# Substitutions in a minibinder against a CULT domain-containing protein

The target, a CULT domain-containing protein: MEWRCESGSPGAPGGRTSLRDRPTSGDRGGRALLCAACGLPVTSERARIEVAGAHRHTFVNPHGLVFEIGCFDRAPGCAAVGPAQAFFSWFPGHAWRVGVCRGCGAHLGWRYDDPAGFHGLVLDRLREGDAEDDDPS

The starting design, a helical minibinder of 72 residues: QNLKNMTRIELVDFALKLIAETIEKIKEKYKDDPEKARGLIMKYGFMAQIAADPDLIPLIEEAREEIKKLSQ

Computed backbone of the complex, before any changes:
């Protein structure tokens, strides 16, 4: 399932008419993805990657908590905190650290390291911004 | 430490370090009882996985109580 983020307004849905097609004037790149709690820019659509064959993963822990995460290769608004842990890793071979919003400390997901690192971000804790995160260059 | 004076990020970092200490003490105290060690590590490992959620102070208090028990 592909992330779509086409709105130019705050809080508007990201592109029900989204385009995999780029705008014909000015290629601006993907939308910023903001902390749903405080609005700090966390990452962007351009940072989406696939890990273990998919961008989006749904995990259920032993207590029935469901997390739908997206994988991103960078998330400047997300700080990894605490020590790295190998237990309960949903991505074998990767230790995890808790990832929190740099602006408000809300739990956004986990940073996975070793080998090359990535962020697993809980998708319902992000919201689409109204501006592109990159300008045309 | 005065938990009420910490920012949320400081509270999360403190809680996670405390949980990691708790797990290490569990491993040491129960090295000869692997089923008990595993059960407690599973509990505190799960708490670490979600420690950034609301209500960090009760989680910190529970970890402190466990460290106190493990230090006897």
């Amino acid at each position: 399932m592909e992330w779509r983020c086409e709105s130019g307004s705050p809080g508007a849905p990201g592109g029900r008419t989204s385009l995999r097609d780029r705008p014909t004037s000015g290629d601006r790149g993907g939308r910023a993805l903001l902390c749903a709690a405080c609005g700090l820019p966390v990452t962007s659509e351009r940072a989406r990657i696939e890990v273990a064959g998919a961008h989006r993963h749904t995990f259920v822990n032993p207590h029935g908590l469901v997390f739908e995460i997206g994988c991103f290769d960078r998330a400047p608004g997300c700080a990894a905190v605490g020590p790295a842990q190998a237990f309960f890793s949903w991505f074998p071979g990767h230790a995890w650290r808790v990832g929190v919003c740099r602006g408000c400390g809300a739990h956004l997901g986990w940073r996975y390291d070793d080998p090359a690192g990535f962020h697993g971000l809980v998708l319902d804790r992000l919201r689409e911004g109204d501006a592109e995160d990159d300008d045309p260059s | 430490q005065n938990l009420k004076n910490m920012t949320r990020i400081e509270l999360v970092d403190f809680a996670l370090k405390l949980i990691a200490e708790t797990i290490e003490k569990i491993k040491e105290k129960y090295k000869d009882d692997p089923e008990k060690a595993r059960g407690l590590i599973m509990k505190y490992g799960f708490m670490a996985q979600i420690a950034a959620d609301p209500d960090l102070i009760p989680l910190i208090e529970e970890a402190r109580e466990e460290i106190k028990k493990l230090s006897q």

The site combines a nonpolar strand surface (Val81, Val98, Val100) with an aromatic cluster (Phe87, Phe88, Trp90, Trp96, Trp110) and the polar side chains of Asn61 and His107. The binder's first helix covers the valines, while its second lies along the aromatic rings and sets Gln49 among the tryptophans.

All structures and binding changes described here are computational predictions, not observations. Each variant is made from the best design so far, and its substitutions are carried forward only where stated.

## p.Leu16Phe and p.Ala52Ile

Binder Leu16, in helix 1, rests on target Val81, Gly82 and Val98; binder Ala52, in helix 2, meets target His107. Put simply, enlarging both is predicted to make the binder stick less tightly. Ile52 still meets the histidine, but Phe16 keeps only target Val98 and the pose shifts, suggesting that the added bulk fits poorly.

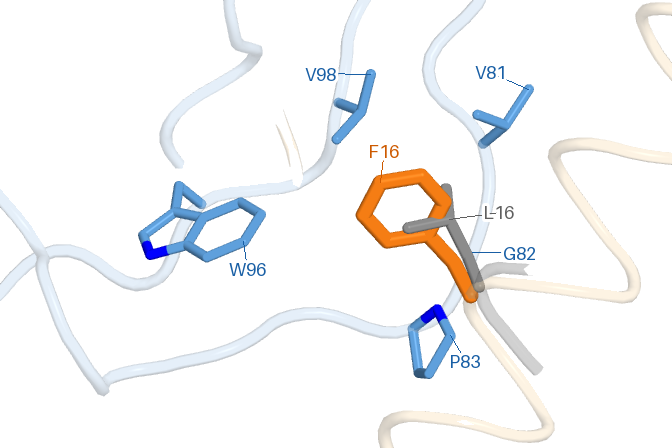
Substitution p.Leu16Phe beside target Val81, Gly82 and Val98, with the old side chain gray, the new one orange and target residues blue. In every panel, a dashed line is a polar contact in that particular model; the text follows the consensus of the predictions, so the two can differ.

## p.Arg38Tyr, p.Met42Lys and p.Met47Ile

Of these helix 2 residues, only Met42 has steady partners, target Pro62 and Phe88. Set against the best design so far, this variant is a stronger predicted binder, and all three substitutions are carried forward. Lys42 keeps both contacts, presumably through its methylene chain, and Ile47 makes none. Tyr38 forms a hydrogen bond to target Glu6, a plausible but unisolated source of the gain.

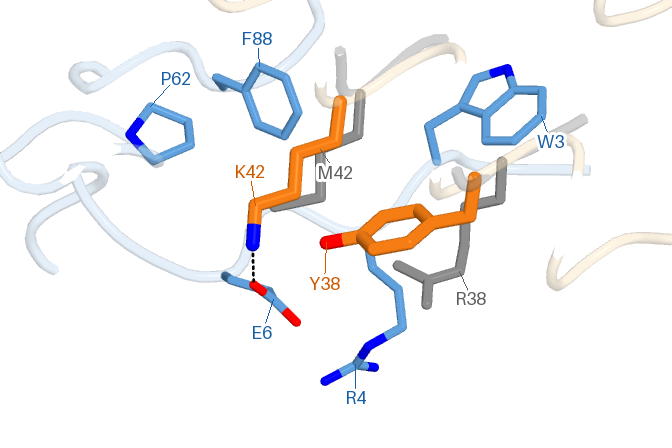
Substitutions p.Met42Lys and p.Arg38Tyr with target Glu6, Pro62 and Phe88.

## p.Ile41Val and p.Gly45Thr

In helix 2, Ile41 grazes target Phe88, and Gly45 only brushes target Phe87, Phe88 and Trp96. The prediction flags this pair as probably looser than the best design so far. Val41 reaches target Phe87 and Thr45 lies against target Phe88 and Trp96, but binder Val12 leaves target Val81. Closer packing here may come at the expense of helix 1.

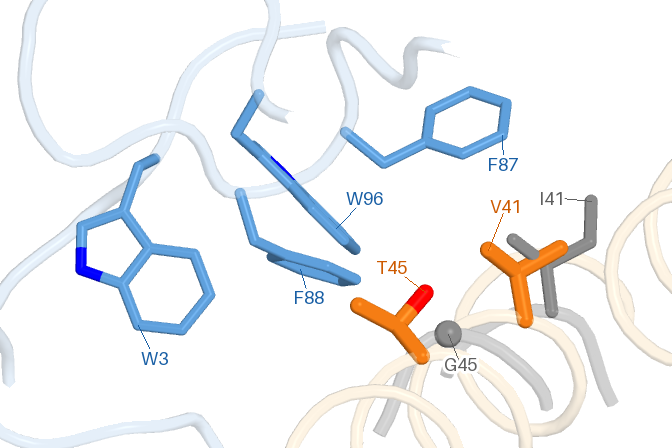
Substitutions p.Gly45Thr and p.Ile41Val with target Phe87, Phe88 and Trp96.

## p.Phe14Leu and p.Ile41Val

Phe14, in helix 1, has no lasting target contact, and Ile41 skims target Phe88. This variant is predicted to bind far worse. Neither new residue engages the target, and binder Gln49 loses its packing with target Trp90 and its backbone hydrogen bond to target Trp110. The smaller side chains may support the binder's helices less well.

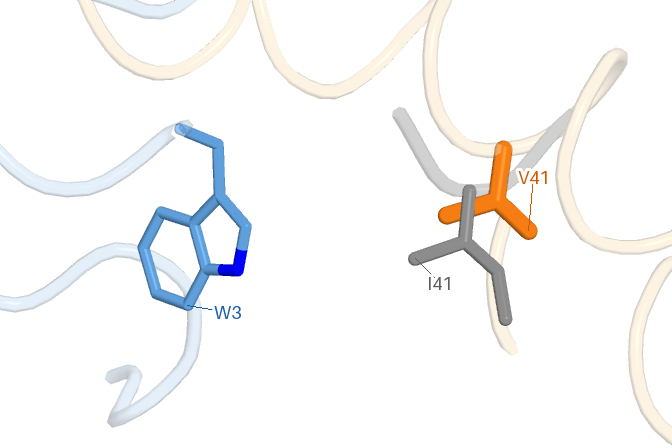
Substitution p.Ile41Val with target Trp3.

## p.Asp13Glu and p.Ala52Leu

Asp13, in helix 1, hydrogen-bonds to the backbone of target Gly82, while Ala52 sits against target His107. In this variant, predicted binding is greatly diminished. No reliable bound arrangement emerges, so crowding by the longer side chains is only a conjecture.

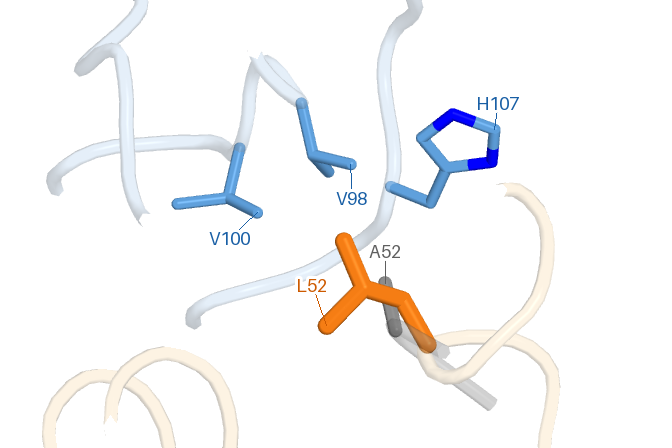
Substitution p.Ala52Leu with target Val98, Val100 and His107.

## p.Ile41Val, p.Gly45Thr and p.Glu61Asn

Ile41 and Gly45 lightly touch the target's aromatic cluster; Glu61, in helix 3, has no steady partner on the target. Put simply, these substitutions loosen the modelled grip. Val41 meets target Phe87 and Thr45 meets target Phe87, Phe88 and Trp96, but binder Ile23 and Phe46 lose target Phe87 and Leu65, respectively. Again, local gains seem to carry costs elsewhere.

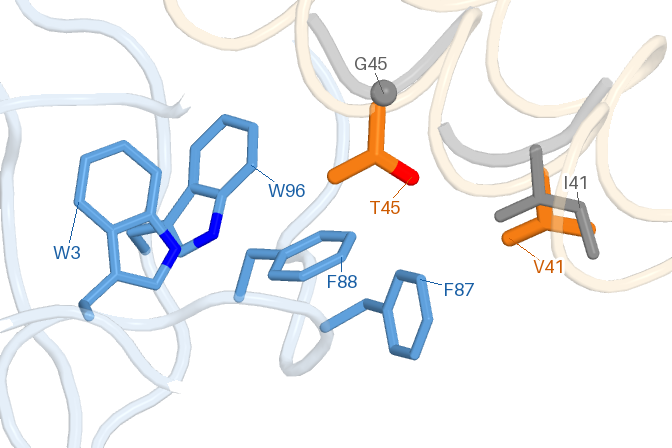
Substitutions p.Gly45Thr and p.Ile41Val beside target Trp3, Phe87, Phe88 and Trp96.

## p.Leu16Phe, p.Tyr38Lys and p.Gly45Pro

Leu16 covers target Val81, Gly82 and Val98, Tyr38 bonds to target Glu6, and Gly45 skirts the aromatic cluster. Against the best design so far, this variant is a far weaker predicted binder. It cannot be placed with confidence. Proline lacks the amide hydrogen a helix needs and may distort helix 2, though either accompanying substitution could contribute.

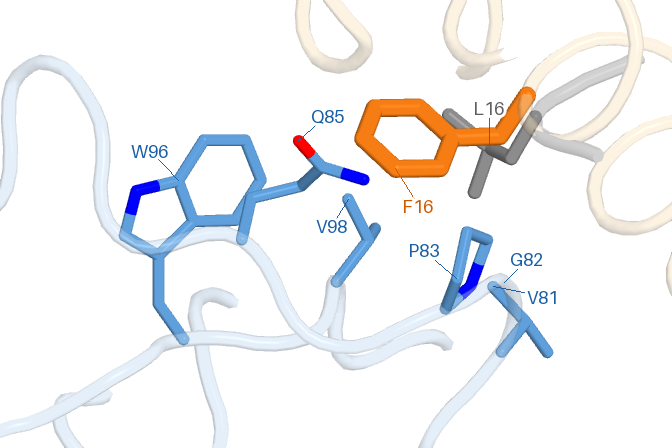
Substitution p.Leu16Phe with target Val81, Gly82, Trp96 and Val98.

## p.Asp13Asn, p.Leu16Phe and p.Ala48Ser

Asp13 and Leu16 converge on target Gly82, while Ala48, in helix 2, just reaches target Trp96 and Val98. The calculation flags this variant as probably much looser than the best design so far. Its position on the target is uncertain, leaving lost charge, added bulk and a hydroxyl near nonpolar surface as possible causes.

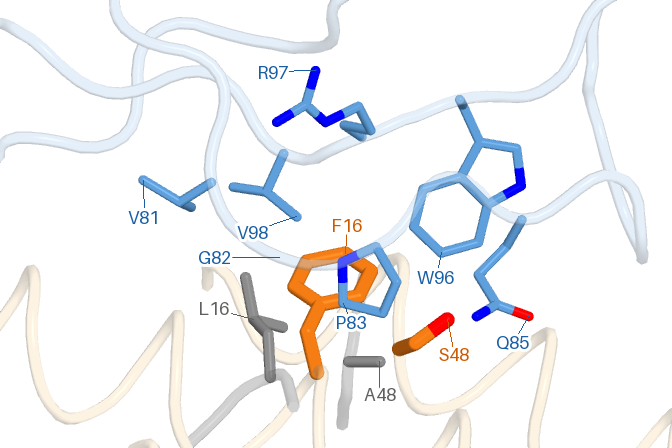
Substitutions p.Leu16Phe and p.Ala48Ser with target Val81, Trp96 and Val98.

## p.Lys17Ile and p.Ala20Pro

Both helix 1 residues face target Pro83, Lys17 marginally and Ala20 closely. The variant is expected to bind far worse. No dependable complex is obtained; a proline in mid-helix probably disturbs the backbone, although its effect is not separated from that of Ile17.

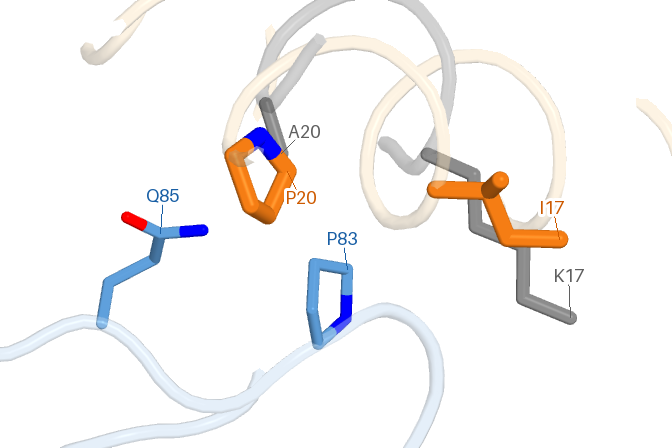
Substitutions p.Ala20Pro and p.Lys17Ile, laid onto the earlier design's pose, with target Pro83 and Gln85.

## p.Leu16Asp, p.Ala20Leu and p.Ile50Tyr

Leu16 lies on the target's valine surface, Ala20 on target Pro83, and Ile50, in helix 2, on target Leu65. With these substitutions, computed binding is sharply diminished. The contacts cannot be assigned, but burying a carboxylate against valines is likely to be costly, and the two larger residues may add crowding.

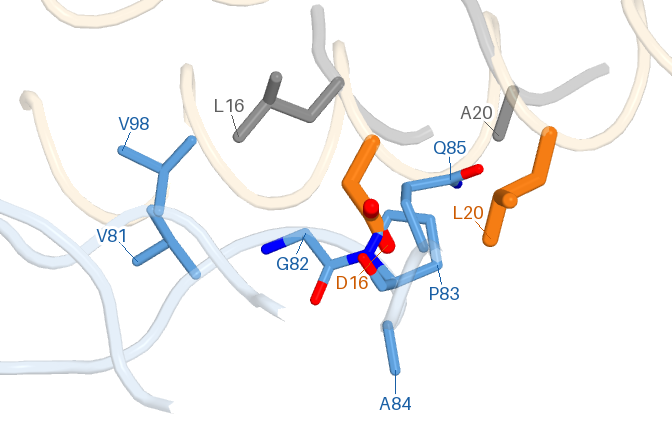
Substitutions p.Leu16Asp and p.Ala20Leu, laid onto the earlier design's pose, with target Val81, Pro83 and Val98.

## p.Leu16His and p.Gln49Ile

Leu16 contacts the valine surface. Gln49 nestles among target Trp90, Trp96 and Trp110, its backbone hydrogen-bonded to the last. Put simply, replacing both is predicted to make the binder stick far less tightly. No clear binding mode remains. Histidine may be too polar for the valines, and branched isoleucine the wrong shape for the tryptophan pocket.

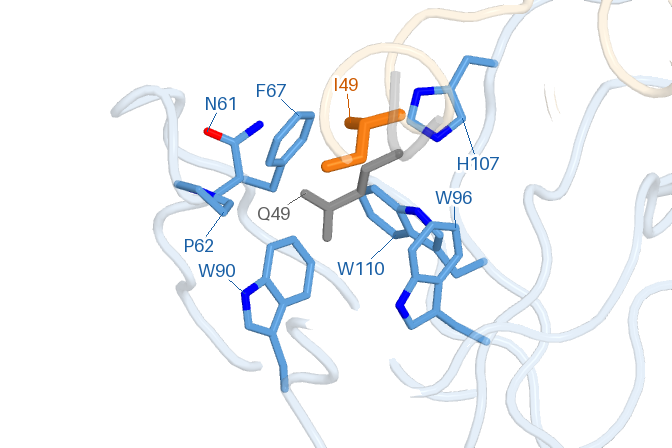
Substitution p.Gln49Ile with target Asn61, Trp90, Trp96 and Trp110.

## p.Arg8Thr and p.Leu16Tyr

Arg8, early in helix 1, touches target Gly105 and hydrogen-bonds to its backbone; Leu16 spans target Val81 and Val98. Compared with the best design so far, the variant is a much weaker binder in the model. Its placement is unresolved. Threonine probably lacks arginine's reach, and tyrosine may overfill the leucine's space.

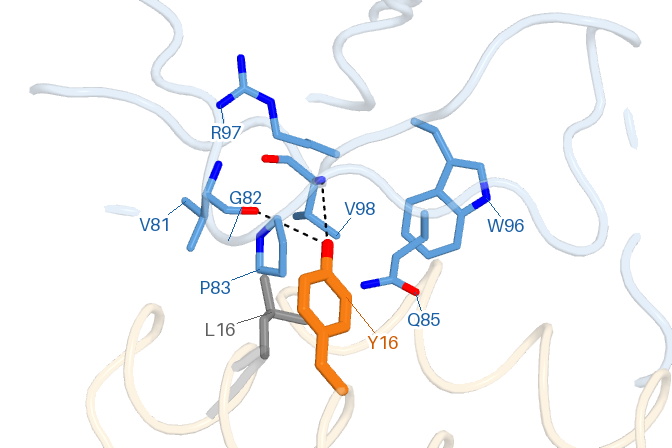
Substitution p.Leu16Tyr with target Val81, Gly82, Trp96 and Val98.

## p.Gly45Thr and p.Pro54Asn

Gly45 makes glancing contact with target Phe87, Phe88 and Trp96; Pro54, in the loop after helix 2, has no steady target contact. The prediction flags this pair as probably far tighter than the best design so far, and both substitutions are carried forward.

Thr45 packs against all three rings, while Asn54 stays off the target. Binder Tyr38 gains target Phe88, binder Phe46 gains target Pro62, and binder Gln49 hydrogen-bonds to target Asn61, although binder Ala20, Ile23 and Lys42 lose some packing. Threonine appears to fill space left by glycine, yet it also occurs in the poorer variants carrying p.Ile41Val. Its benefit may depend on keeping Ile41, or the altered loop may let helix 2 settle better.

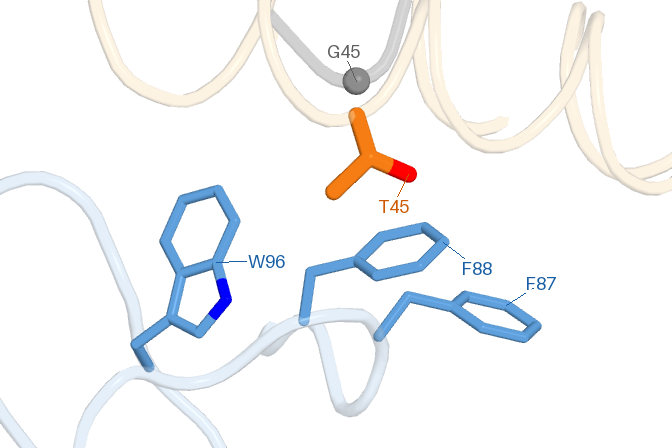
Substitution p.Gly45Thr with target Phe87, Phe88 and Trp96.

## p.Asp13Glu, p.Leu16Met and p.Ala52Met

Asp13 bonds to target Gly82, Leu16 covers that glycine and the nearby valines, and Ala52 abuts target His107. This variant is computed to bind far worse. Glu13 loses the hydrogen bond, Met16 trades target Val81 and Gly82 for Trp96, and Met52 keeps the histidine. Binder Gln49 also loses target Trp96, so the longer side chains may displace both helices.

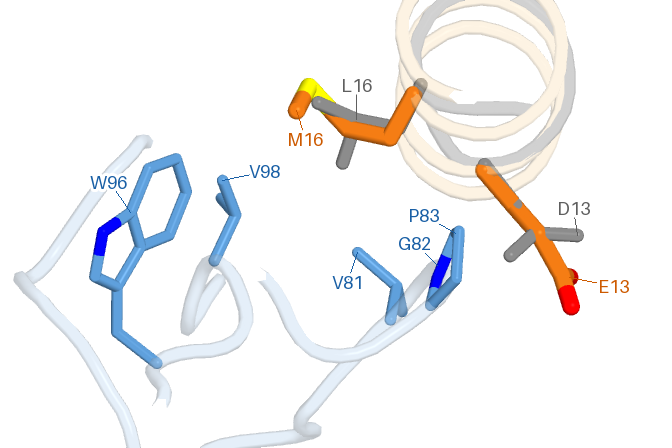
Substitutions p.Leu16Met and p.Asp13Glu with target Val81, Gly82, Trp96 and Val98.

## p.Ile9Val, p.Tyr38Phe and p.Ile50Val

Ile9, in helix 1, contacts target Val100, Arg102 and Gly105; Tyr38 meets target Phe88; Ile50 meets target Leu65 and Phe67. Predicted binding is roughly preserved, and the best design so far stands. Val9 gives up target Gly105, Val50 gives up target Leu65, and Phe38 retains the ring contact. New packing by binder Val12, Asp13 and Ala20 may offset the losses.

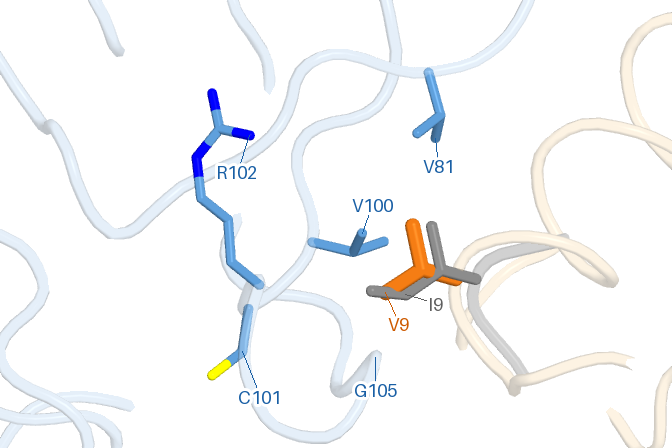
Substitution p.Ile9Val with target Val100, Arg102 and Gly105.

## p.Ile9Tyr, p.Ile23Glu and p.Asp53Ser

Ile9 lies against target Val100, Arg102 and Gly105, and Ile23 grazes target Gln85. Asp53, ending helix 2, packs and hydrogen-bonds with target His107 and forms a salt bridge with target Arg125. Put simply, these substitutions greatly weaken the predicted hold. No trustworthy pose is found. Serine cannot replace the charge pair, though bulk at position 9 or charge at 23 may also matter.

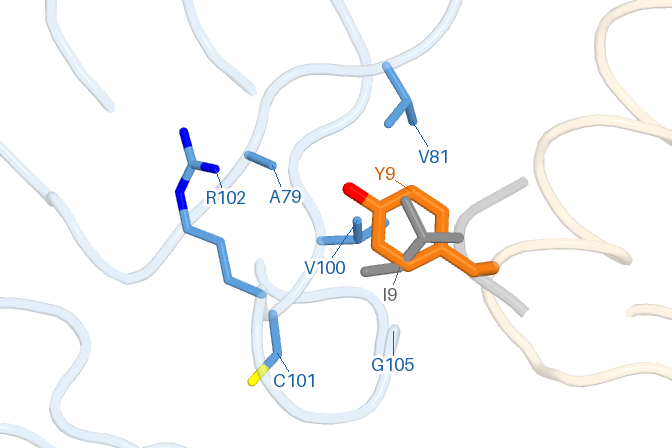
Substitution p.Ile9Tyr with target Val81, Val100, Arg102 and Gly105.

## p.Leu16Met and p.Asp53Gly

Leu16 sits on target Val81, Gly82 and Val98, and Asp53 engages target His107 and Arg125. Set against the best design so far, this variant is a far weaker predicted binder. Met16 loses target Val81, Gly53 has no stable contact, and binder Gln49 no longer bonds to target Asn61. The missing polar interactions are a likely cause, but methionine may share responsibility.

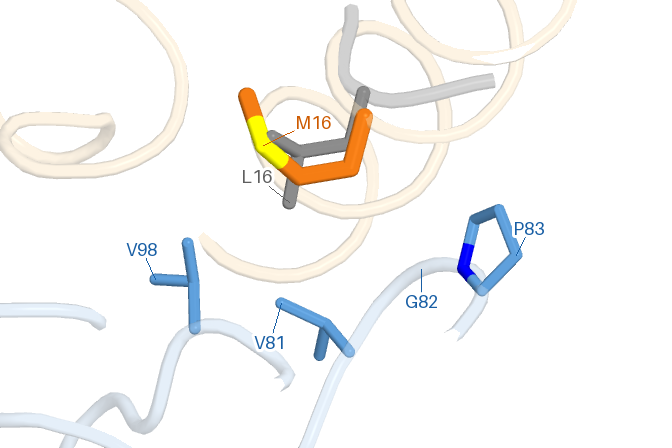
Substitution p.Leu16Met with target Val81, Gly82 and Val98.

## p.Ala48Gly and p.Ile50Glu

Ala48 lightly touches target Trp96 and Val98, while Ile50 leans on target Leu65 and Phe67. The model flags the pair as probably much looser than the best design so far. Glu50 hydrogen-bonds to target Asn61 and His63 but leaves target Phe67, and binder Gln49 loses its bonds to target Asn61 and Trp110. The glutamate may compete with the glutamine, while Gly48, grazing only target Val98, may destabilize the helix.

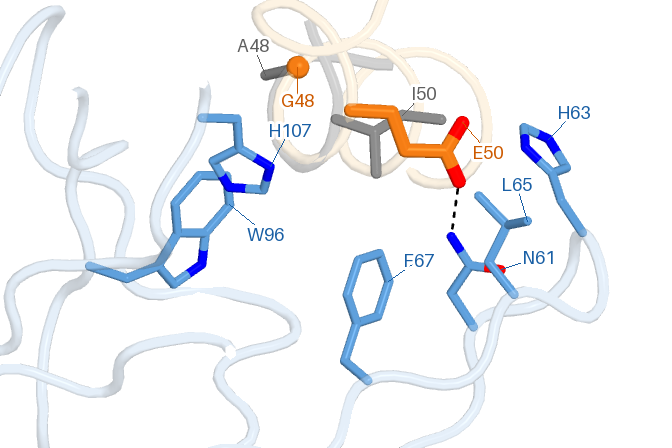
Substitutions p.Ile50Glu and p.Ala48Gly with target Asn61, His63, Leu65 and Phe67.

## The resulting design

The best design overall: QNLKNMTRIELVDFALKLIAETIEKIKEKYKDDPEKAYGLIKKYTFIAQIAADNDLIPLIEEAREEIKKLSQ

It carries p.Arg38Tyr, p.Met42Lys, p.Gly45Thr, p.Met47Ile and p.Pro54Asn, and is predicted to bind far better than the start, with a confidently modelled interface.

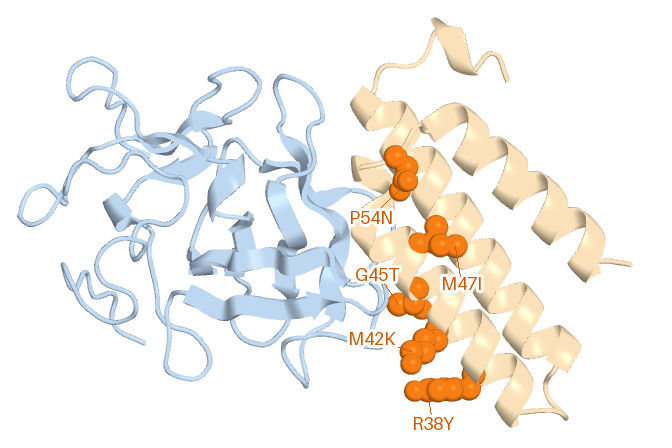
The final complex, with the target pale blue, the binder pale orange and side chains that differ from the start as orange spheres.

## What this target wants from a binder

On helix 1, the predictions favor aliphatic residues over the target's valines: isoleucine or valine at 9 and leucine at 16, with Asp13 bonding to the target backbone. Every variant replacing Leu16 fares worse, although none changes it alone.

On helix 2, they favor an aromatic ring at 38, with Ile41, Lys42, Thr45 and Phe46 along the target's aromatic cluster; Thr45 is favored in the company of Ile41 and loop residue Asn54. Binder Gln49 occupies the tryptophan pocket and bonds to target Asn61. Beside it, the preference is for an aliphatic residue at 50, a small one at 52, and aspartate at 53 for target His107 and Arg125.

The predictions argue against mid-helix prolines, aromatic or polar residues at 16, added bulk at 52 and loss of the carboxylate at 53. They also disfavor new hydrogen bonds gained at the expense of those that anchor binder Gln49.